# Fitting a nanobody to a Staphylococcus bacteriocin transporter

Let's begin with the surface our binder covers. The target is a bacteriocin transporter from Staphylococcus, or possibly one domain of it. The site lies on beta strands and nearby loops, which display aromatic rings, small hydroxyl groups and positive charges.

Here is the target: MKKYVARTIIIATLLLGMGTTTIANAYEWAEGGKWSHGIGSTYVWSYYTHNSYGHDSTAIGKYRSDSGYTTAGKQARASAKKAWWGNQAYYRVY

And here is the starting nanobody: QVQLQESGGGLVQPGGSLRLSCAASGTDFDIPEMGWYRQAPGKERELVASINYNGDADYAESVEGRFTISRDNVKNTLYLQMNSLKPEDTAMYYCRDDANDSWGQGTQVTVSS

The two are predicted to dock like this:
Amino acid sequence: MKKYVARTIIIATLLLGMGTTTIANAYEWAEGGKWSHGIGSTYVWSYYTHNSYGHDSTAIGKYRSDSGYTTAGKQARASAKKAWWGNQAYYRVY
Amino acid sequence: QVQLQESGGGLVQPGGSLRLSCAASGTDFDIPEMGWYRQAPGKERELVASINYNGDADYAESVEGRFTISRDNVKNTLYLQMNSLKPEDTAMYYCRDDANDSWGQGTQVTVSS
């Protein structure tokens, strides 16, 4: 039996010199859940909450950060120190 | 909505110590990326220290080795332990939730003999 239906969305963060600002209060609805992602002063992050299914999130900066499996209704959190370029944020719904 | 309230500022002699606190309140404790910023008169606001949900901290070069950022998930509180204070550390100190772009009101730190 499959434990989850996974979808991975790669958001390539465009590095534009001064690069990025924190996306304040910016949640977007993604696959039926709330996804907050972005690059701030120090970190790249991916936070995801799905109220019906298990889920997780991943952030890739200077290193990979994984939330691990997160039960419905709880926020999955991942963040890493941001890289010069190529920062990425993902979520997955099971 | 996350609300932030700083405390712990004050007047201290050079070489002294202070511990700043930032109480976070809201429906859930979901503060992921937190930071302390400061602004001295006539200067731009600058990042002093930041910490993510995992406790990975980063520091401005000017405070490295003297300041320690930490968080207490039970109390929903962010701390900045400031040791070996110098007159150059005099500023209004703000805590910020980077993910939600929320700022506290600030607490004044004055280092003077």

Numbering runs sequentially along each chain, without an antibody scheme. At the start, the binder's CDR1 loop meets target Tyr43, Tyr47 and Arg77, its CDR2 reaches target Thr42, Tyr43, Arg77, Ser79 and Lys81, and its CDR3 rests on target Trp45.

Every structure and binding outcome here is a computed prediction, with no experimental measurement behind it. Each design edits the best binder so far, which we call the current lead.

## Design 1

When Glu33Asp, Tyr53Phe, Ala99Pro and Asp101Leu are modeled, the complex is greatly stabilized. In CDR1, the shorter Asp33 still lies against target Tyr43 and adds hydrogen bonds to Tyr47 and Ser79. In CDR2, Phe53 extends its packing from target Arg77 to Ala78 and Ser79.

In CDR3, Pro99 keeps target Trp45, adds Tyr47 and makes a backbone hydrogen bond to Ser36. Binder Leu101 finds target Thr22, Ala24 and Ala26, where aspartate had no lasting partner. We cannot divide the credit, and all four edits go forward.

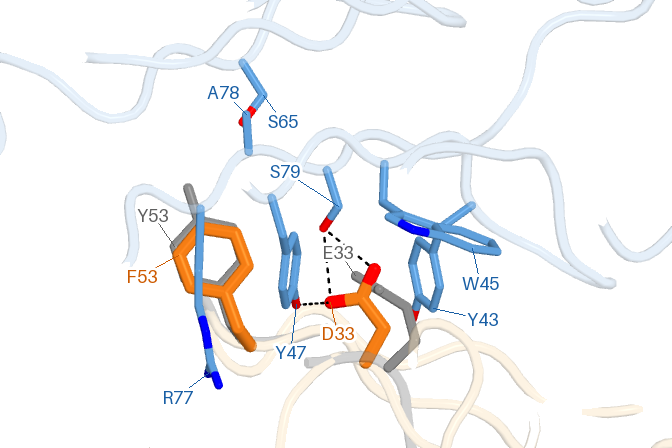
Glu33Asp and Tyr53Phe near target Tyr43, Tyr47, Arg77 and Ser79, with old side chains gray, new ones orange and target residues blue. Here and below, any dashes link polar atoms that lie close in one sampled model; only those that persist from model to model count as bonds in the text.

## Design 2

Our model suggests that Asp98Glu, Pro99Thr and Asn100Leu together enhance recognition of the target. Within CDR3, Glu98 loosens the contact with target Trp45, and Thr99 keeps that ring but loses target Ser36 and Tyr47. Binder Leu100 packs against target Tyr27, replacing a hydrogen bond. These contacts don't readily explain the gain, but this becomes the current lead.

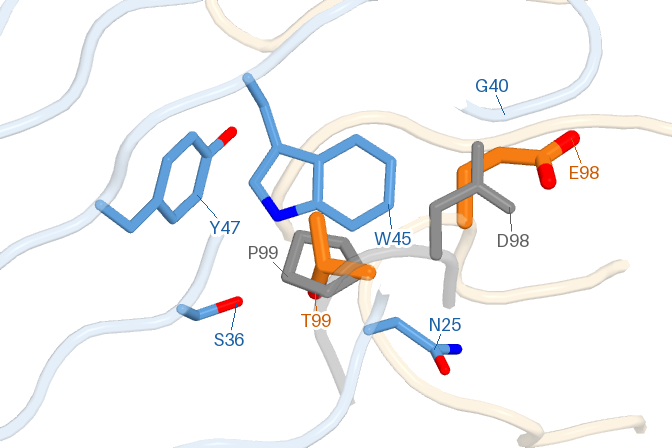
Pro99Thr and Asp98Glu near target Ser36, Trp45 and Tyr47.

## Design 3

With Asp30Tyr in place, predicted binding falls sharply. The new CDR1 ring leans on target Arg77, but binder positions 30 and 31 both lose their backbone hydrogen bonds to it. A small acid probably suits this positive neighbor better than a bulky ring does. We keep aspartate.

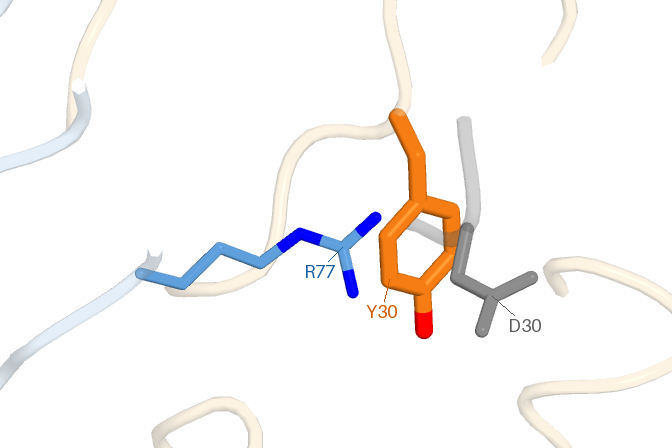
Asp30Tyr beside target Arg77.

## Design 4

Benchmarked against the current lead, the Asn52Phe, Ala57Lys and Thr99Phe variant ranks far lower for predicted binding. It has no reliable docked structure, so we reason from the old contacts. Binder Asn52 hydrogen-bonds to target Ser79, which a phenyl ring cannot do. Binder Lys57 may repel target Lys81, and the ring at 99 may crowd target Trp45. None is kept.

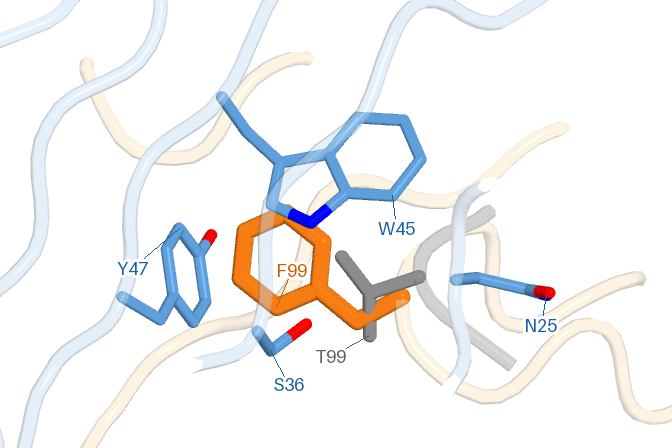
Thr99Phe, laid onto the earlier pose, near target Trp45 and Tyr47.

## Design 5

Once Phe53Leu is made, the modeled interaction is severely undermined. Leucine still touches target Arg77 and Ser79 and picks up Tyr47, but loses Ala78. Contacts gained elsewhere in CDR2 do not compensate. Being hydrophobic is apparently not enough here, and a flat ring may fit this strand better. Phenylalanine stays.

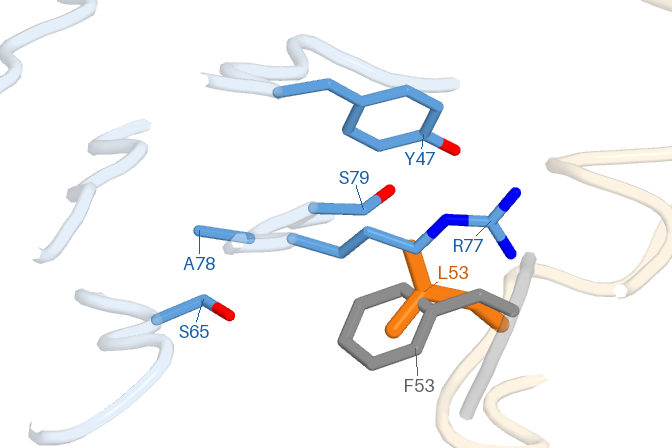
Phe53Leu near target Tyr47, Arg77, Ala78 and Ser79.

## Design 6

Under Asp30Trp, Phe53Leu and Thr99Asn, computed affinity moves far downward. Binder Asn99 gains a hydrogen bond to target Tyr47, but the nanobody shifts, and CDR1 loses backbone hydrogen bonds to target Arg77 and Tyr47. This echoes the separate losses at binder positions 30 and 53, so we cannot judge the asparagine. The current lead stands.

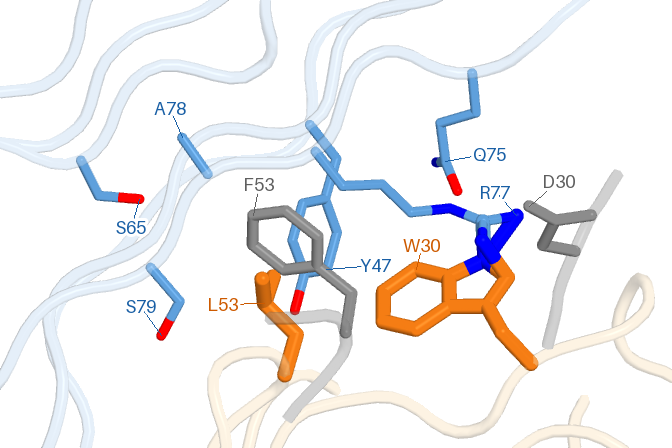
Phe53Leu and Asp30Trp near target Tyr47, Gln75 and Arg77.

## Design 7

When Asp33Ile, Phe53Trp, Asp58Thr and Leu100Thr are modeled, the complex is strongly destabilized, and the binder's placement becomes uncertain. Isoleucine cannot reproduce aspartate's side-chain hydrogen bonds to target Tyr47 and Ser79, and binder Thr58 cannot keep the current lead's salt bridge to target Lys81. Either could matter, as could the other edits. We drop all four.

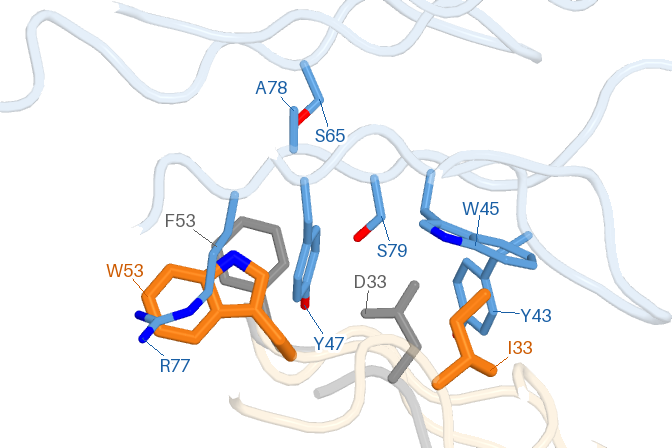
Asp33Ile and Phe53Trp near target Tyr43, Tyr47, Arg77 and Ser79.

## Design 8

Our model suggests that Asp33Ser badly hinders recognition, leaving no trustworthy pose. This time position 33 is isolated. Serine is polar, but shorter and uncharged, and it probably cannot span target Tyr47 and Ser79 as the carboxylate does. Aspartate stays.

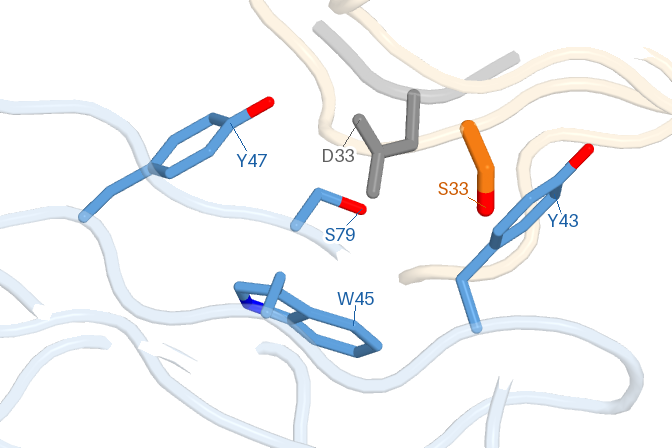
Asp33Ser near target Tyr43, Tyr47 and Ser79.

## Design 9

With Asp30Asn, Phe53Leu and Leu100Val in place, predicted binding falls. The binder shifts, and its Asn30 only grazes target Arg77, losing the backbone hydrogen bond. Binder Val100 leaves target Tyr27, while binder Leu53 gives up target Ala78 and Ser79 and gains a backbone hydrogen bond to Tyr47. The rearrangement may be why the loss is milder than with Phe53Leu alone. Nothing carries forward.

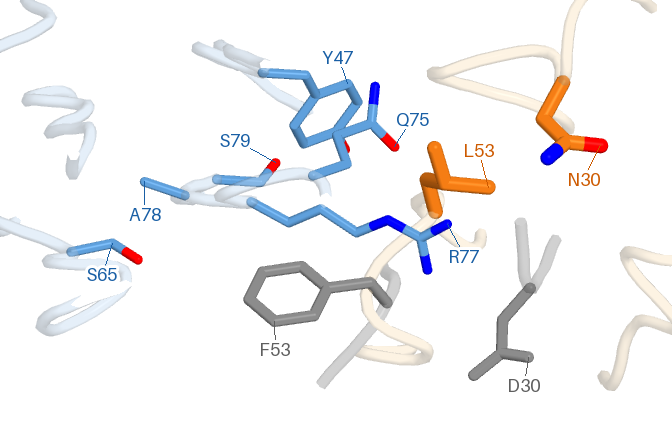
Phe53Leu and Asp30Asn near target Tyr47, Arg77 and Ser79.

## Design 10

Against the current lead, the Glu98Asn, Thr99Gln and Leu100Gln variant ranks much lower for computed binding. The nanobody docks differently. Its residue 99 leaves target Trp45 for Tyr43 and Ser79, and its residue 100 leaves target Tyr27. A run of polar amides may be a poor match for the rings CDR3 was covering, and we set it aside.

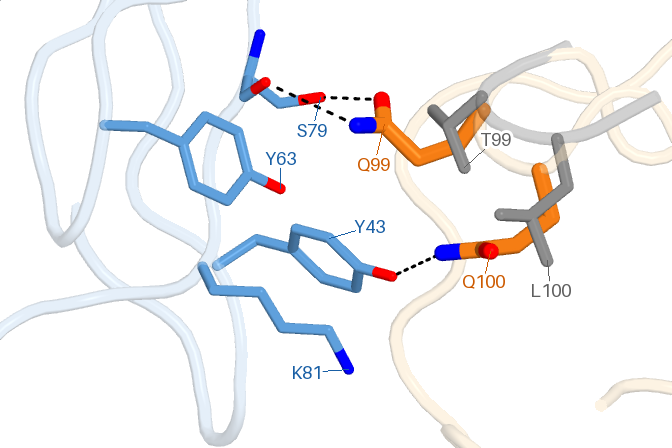
Thr99Gln and Leu100Gln near target Tyr43 and Ser79, with the old binder laid onto the new pose.

## Design 11

Once Asp33Glu, Phe53Ser and Asp58Gly are made, the predicted interaction is greatly weakened, with no dependable pose. The edits lengthen the acid that bonds to target Tyr47 and Ser79, remove the ring over target Arg77, and delete a charge paired with target Lys81. Each is a plausible cost, and none is retained.

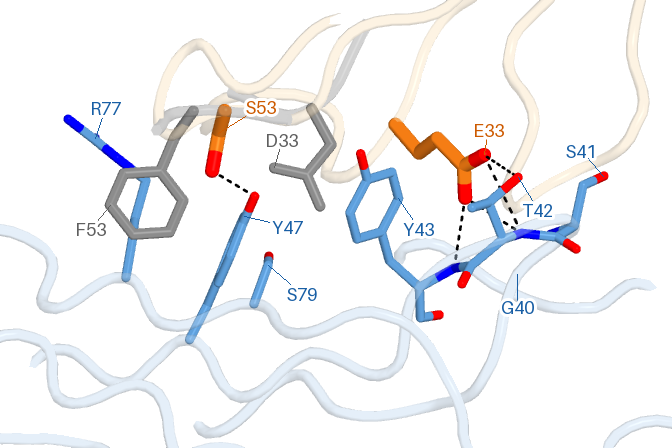
Asp33Glu and Phe53Ser near target Tyr43, Tyr47, Arg77 and Ser79.

## Design 12

Under Ser50Gln, Phe53Arg, Asp56Glu and Leu101Ile, expected affinity drops steeply, and the model cannot settle on a placement. Binder Ser50 and Asp56 sit against target Thr42 and Lys81 respectively, where longer side chains may not fit. Binder Arg53 would also bring positive charge toward target Arg77. These remain guesses, and the current lead holds.

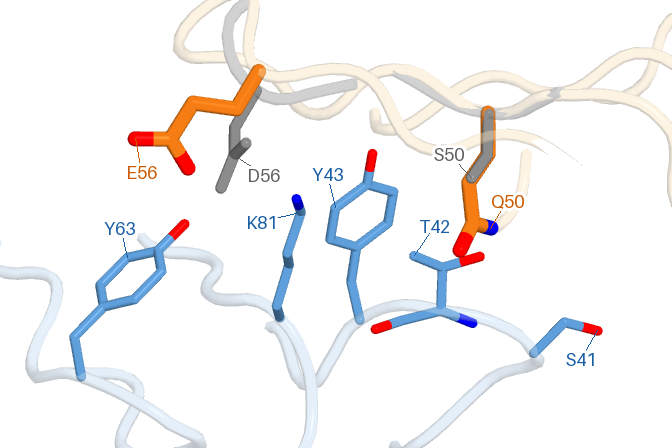
Ser50Gln and Asp56Glu, laid onto the earlier pose, near target Thr42, Tyr43 and Lys81.

## Design 13

When Asp30His, Asp33Glu, Ile51Val and Leu101Phe are modeled, the complex is heavily destabilized. No convincing arrangement emerges. Replacing both CDR1 aspartates may disrupt the hydrogen bonds to target Arg77, Tyr47 and Ser79, although the two hydrophobic edits could contribute. We discard the set.

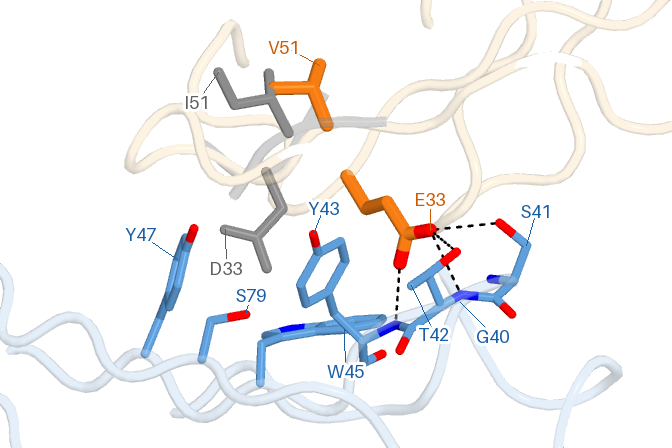
Asp33Glu and Ile51Val near target Tyr43, Tyr47 and Ser79.

## Design 14

Our model suggests that Asp30Tyr, Asp56Lys and Thr99Gly severely hinder recognition, again leaving the pose unresolved. The first edit is already costly alone. The second reverses a charge that pairs with target Lys81, and the third removes a side chain resting on target Trp45. The current lead is unchanged.

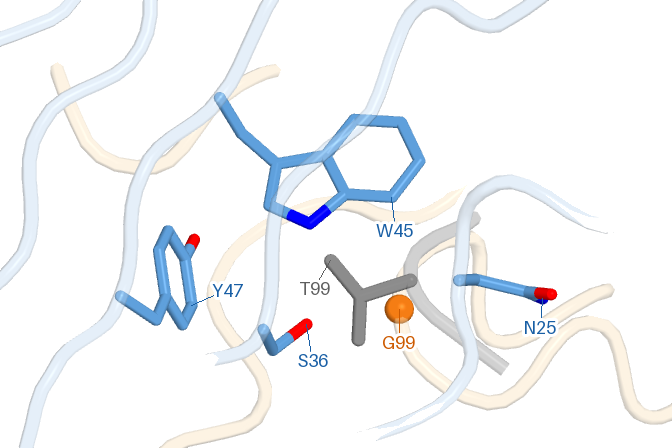
Thr99Gly, laid onto the earlier pose, near target Trp45 and Tyr47.

## Design 15

With Thr99Pro in place, predicted binding rises. Threonine touches only target Trp45, whereas proline covers both Trp45 and Tyr47. Proline often packs well against aromatic faces, and it may also stiffen CDR3. This suggests that Design 2 improves despite losing proline, through one or both of its other edits. We have a new current lead.

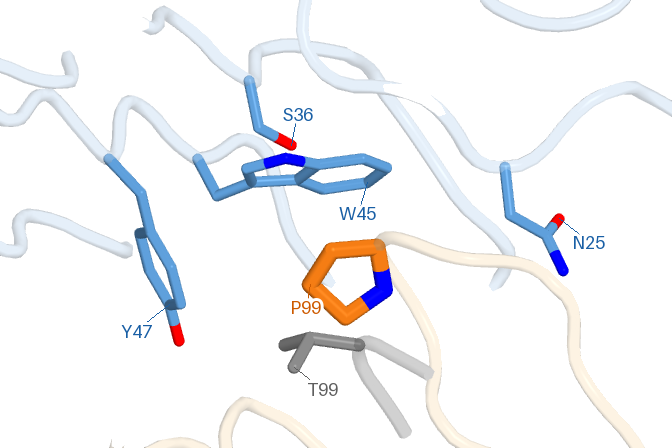
Thr99Pro near target Ser36, Trp45 and Tyr47.

## Design 16

Benchmarked against the current lead, Ala57Val ranks about equally for predicted binding. This CDR2 position hydrogen-bonds to target Lys81 through the backbone, which either residue can offer. A few contacts appear elsewhere without a clear benefit, so the edit is not adopted.

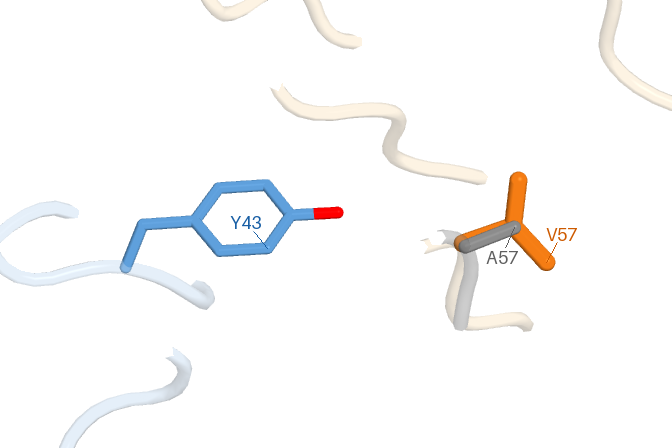
Ala57Val beside target Tyr43.

## Design 17

Once Ser102Gly is made, the computed interaction is sharply undermined. Neither residue holds a lasting contact with the target, though binder Ser50 and Asp58 lose packing against target Thr42 and Lys81 respectively. The contacts hardly explain so large an effect; perhaps glycine loosens the base of CDR3. We keep serine.

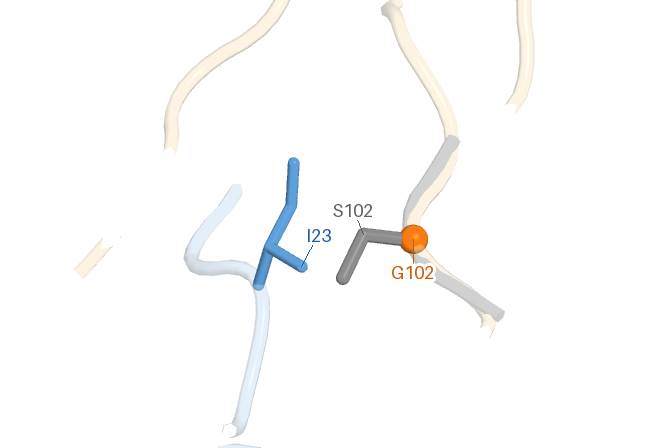
Ser102Gly near target Ile23, with the old binder laid onto the new pose.

## Design 18

Under Phe29Tyr, Asn54Asp and Ala57Val, predicted affinity moves upward. Binder residue 29 in CDR1 leaves target Gln75. In CDR2, residue 54 still has no steady partner, and residue 57 loses its backbone hydrogen bond to target Lys81.

The nanobody shifts, however. Its Asp30 now packs against target Arg77, its Leu47 meets target Ser41, and its Asp56 gains a hydrogen bond to target Tyr43, while several other CDR2 hydrogen bonds disappear. The benefit may come from this resettling, and no single edit can claim it. All three go forward.

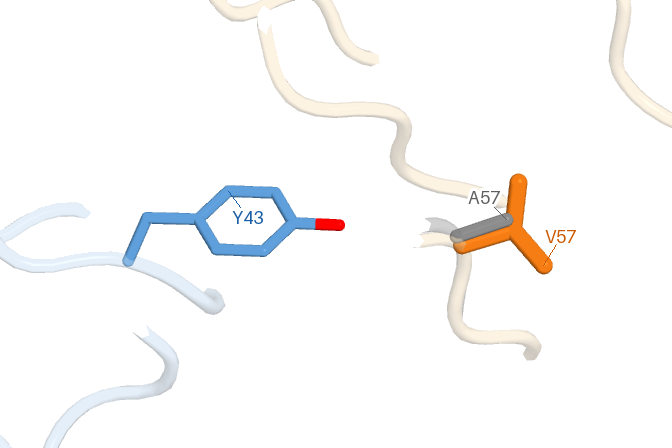
Ala57Val beside target Tyr43.

## Design 19

When Asp58Asn is modeled, the complex is essentially unaffected. Acid and amide both lie against target Thr42 and Lys81. This CDR2 residue has no salt bridge in the current lead, so its charge appears dispensable here. We leave it as aspartate.

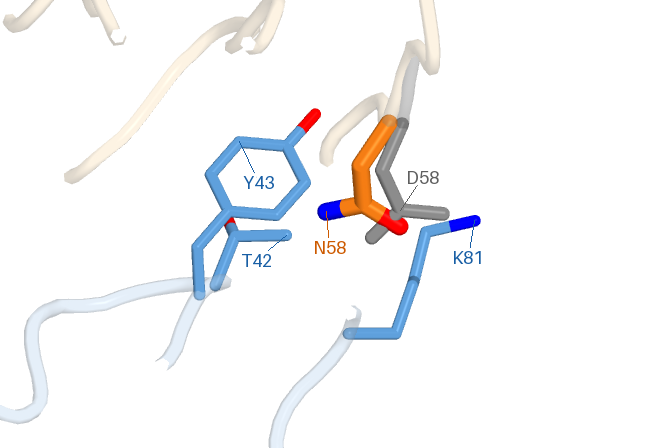
Asp58Asn near target Thr42, Tyr43 and Lys81.

## What this target wants from a binder

The best overall is Design 18, with a confidently modeled interface and far better predicted binding than the start. It carries Phe29Tyr, Glu33Asp, Tyr53Phe, Asn54Asp, Ala57Val, Asp98Glu, Ala99Pro, Asn100Leu and Asp101Leu.

Here is its sequence: QVQLQESGGGLVQPGGSLRLSCAASGTDYDIPDMGWYRQAPGKERELVASINFDGDVDYAESVEGRFTISRDNVKNTLYLQMNSLKPEDTAMYYCRDEPLLSWGQGTQVTVSS

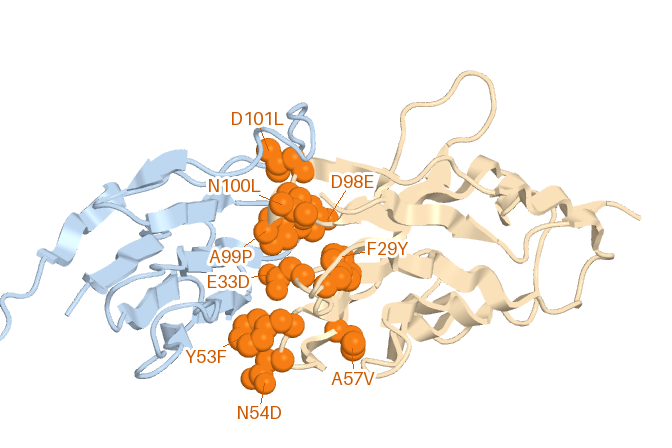
The whole final complex, with the target pale blue, the binder pale orange and side chains that differ from the start as orange spheres.

The predictions favor four interface residues, each supported by a single-edit comparison. In CDR1 they favor small acids: Asp30 beside target Arg77, and Asp33 hydrogen-bonding to target Tyr47 and Ser79. In CDR2 they favor the flat ring of Phe53 across target Arg77, Ala78 and Ser79. In CDR3 they favor the compact ring of Pro99 against target Trp45 and Tyr47.

Binder Ser50, Asn52 and Asp56 add polar contacts around target Thr42, Tyr43 and Lys81, though they are only ever edited in combination. Binder position 57 accepts alanine or valine, and position 58 accepts aspartate or asparagine.

The predictions argue against a bulky ring at binder position 30, serine at 33, leucine at 53 and glycine at 102, even though that last position makes no steady contact. More tentatively, they also disfavor placing positive charges opposite target Arg77 and Lys81.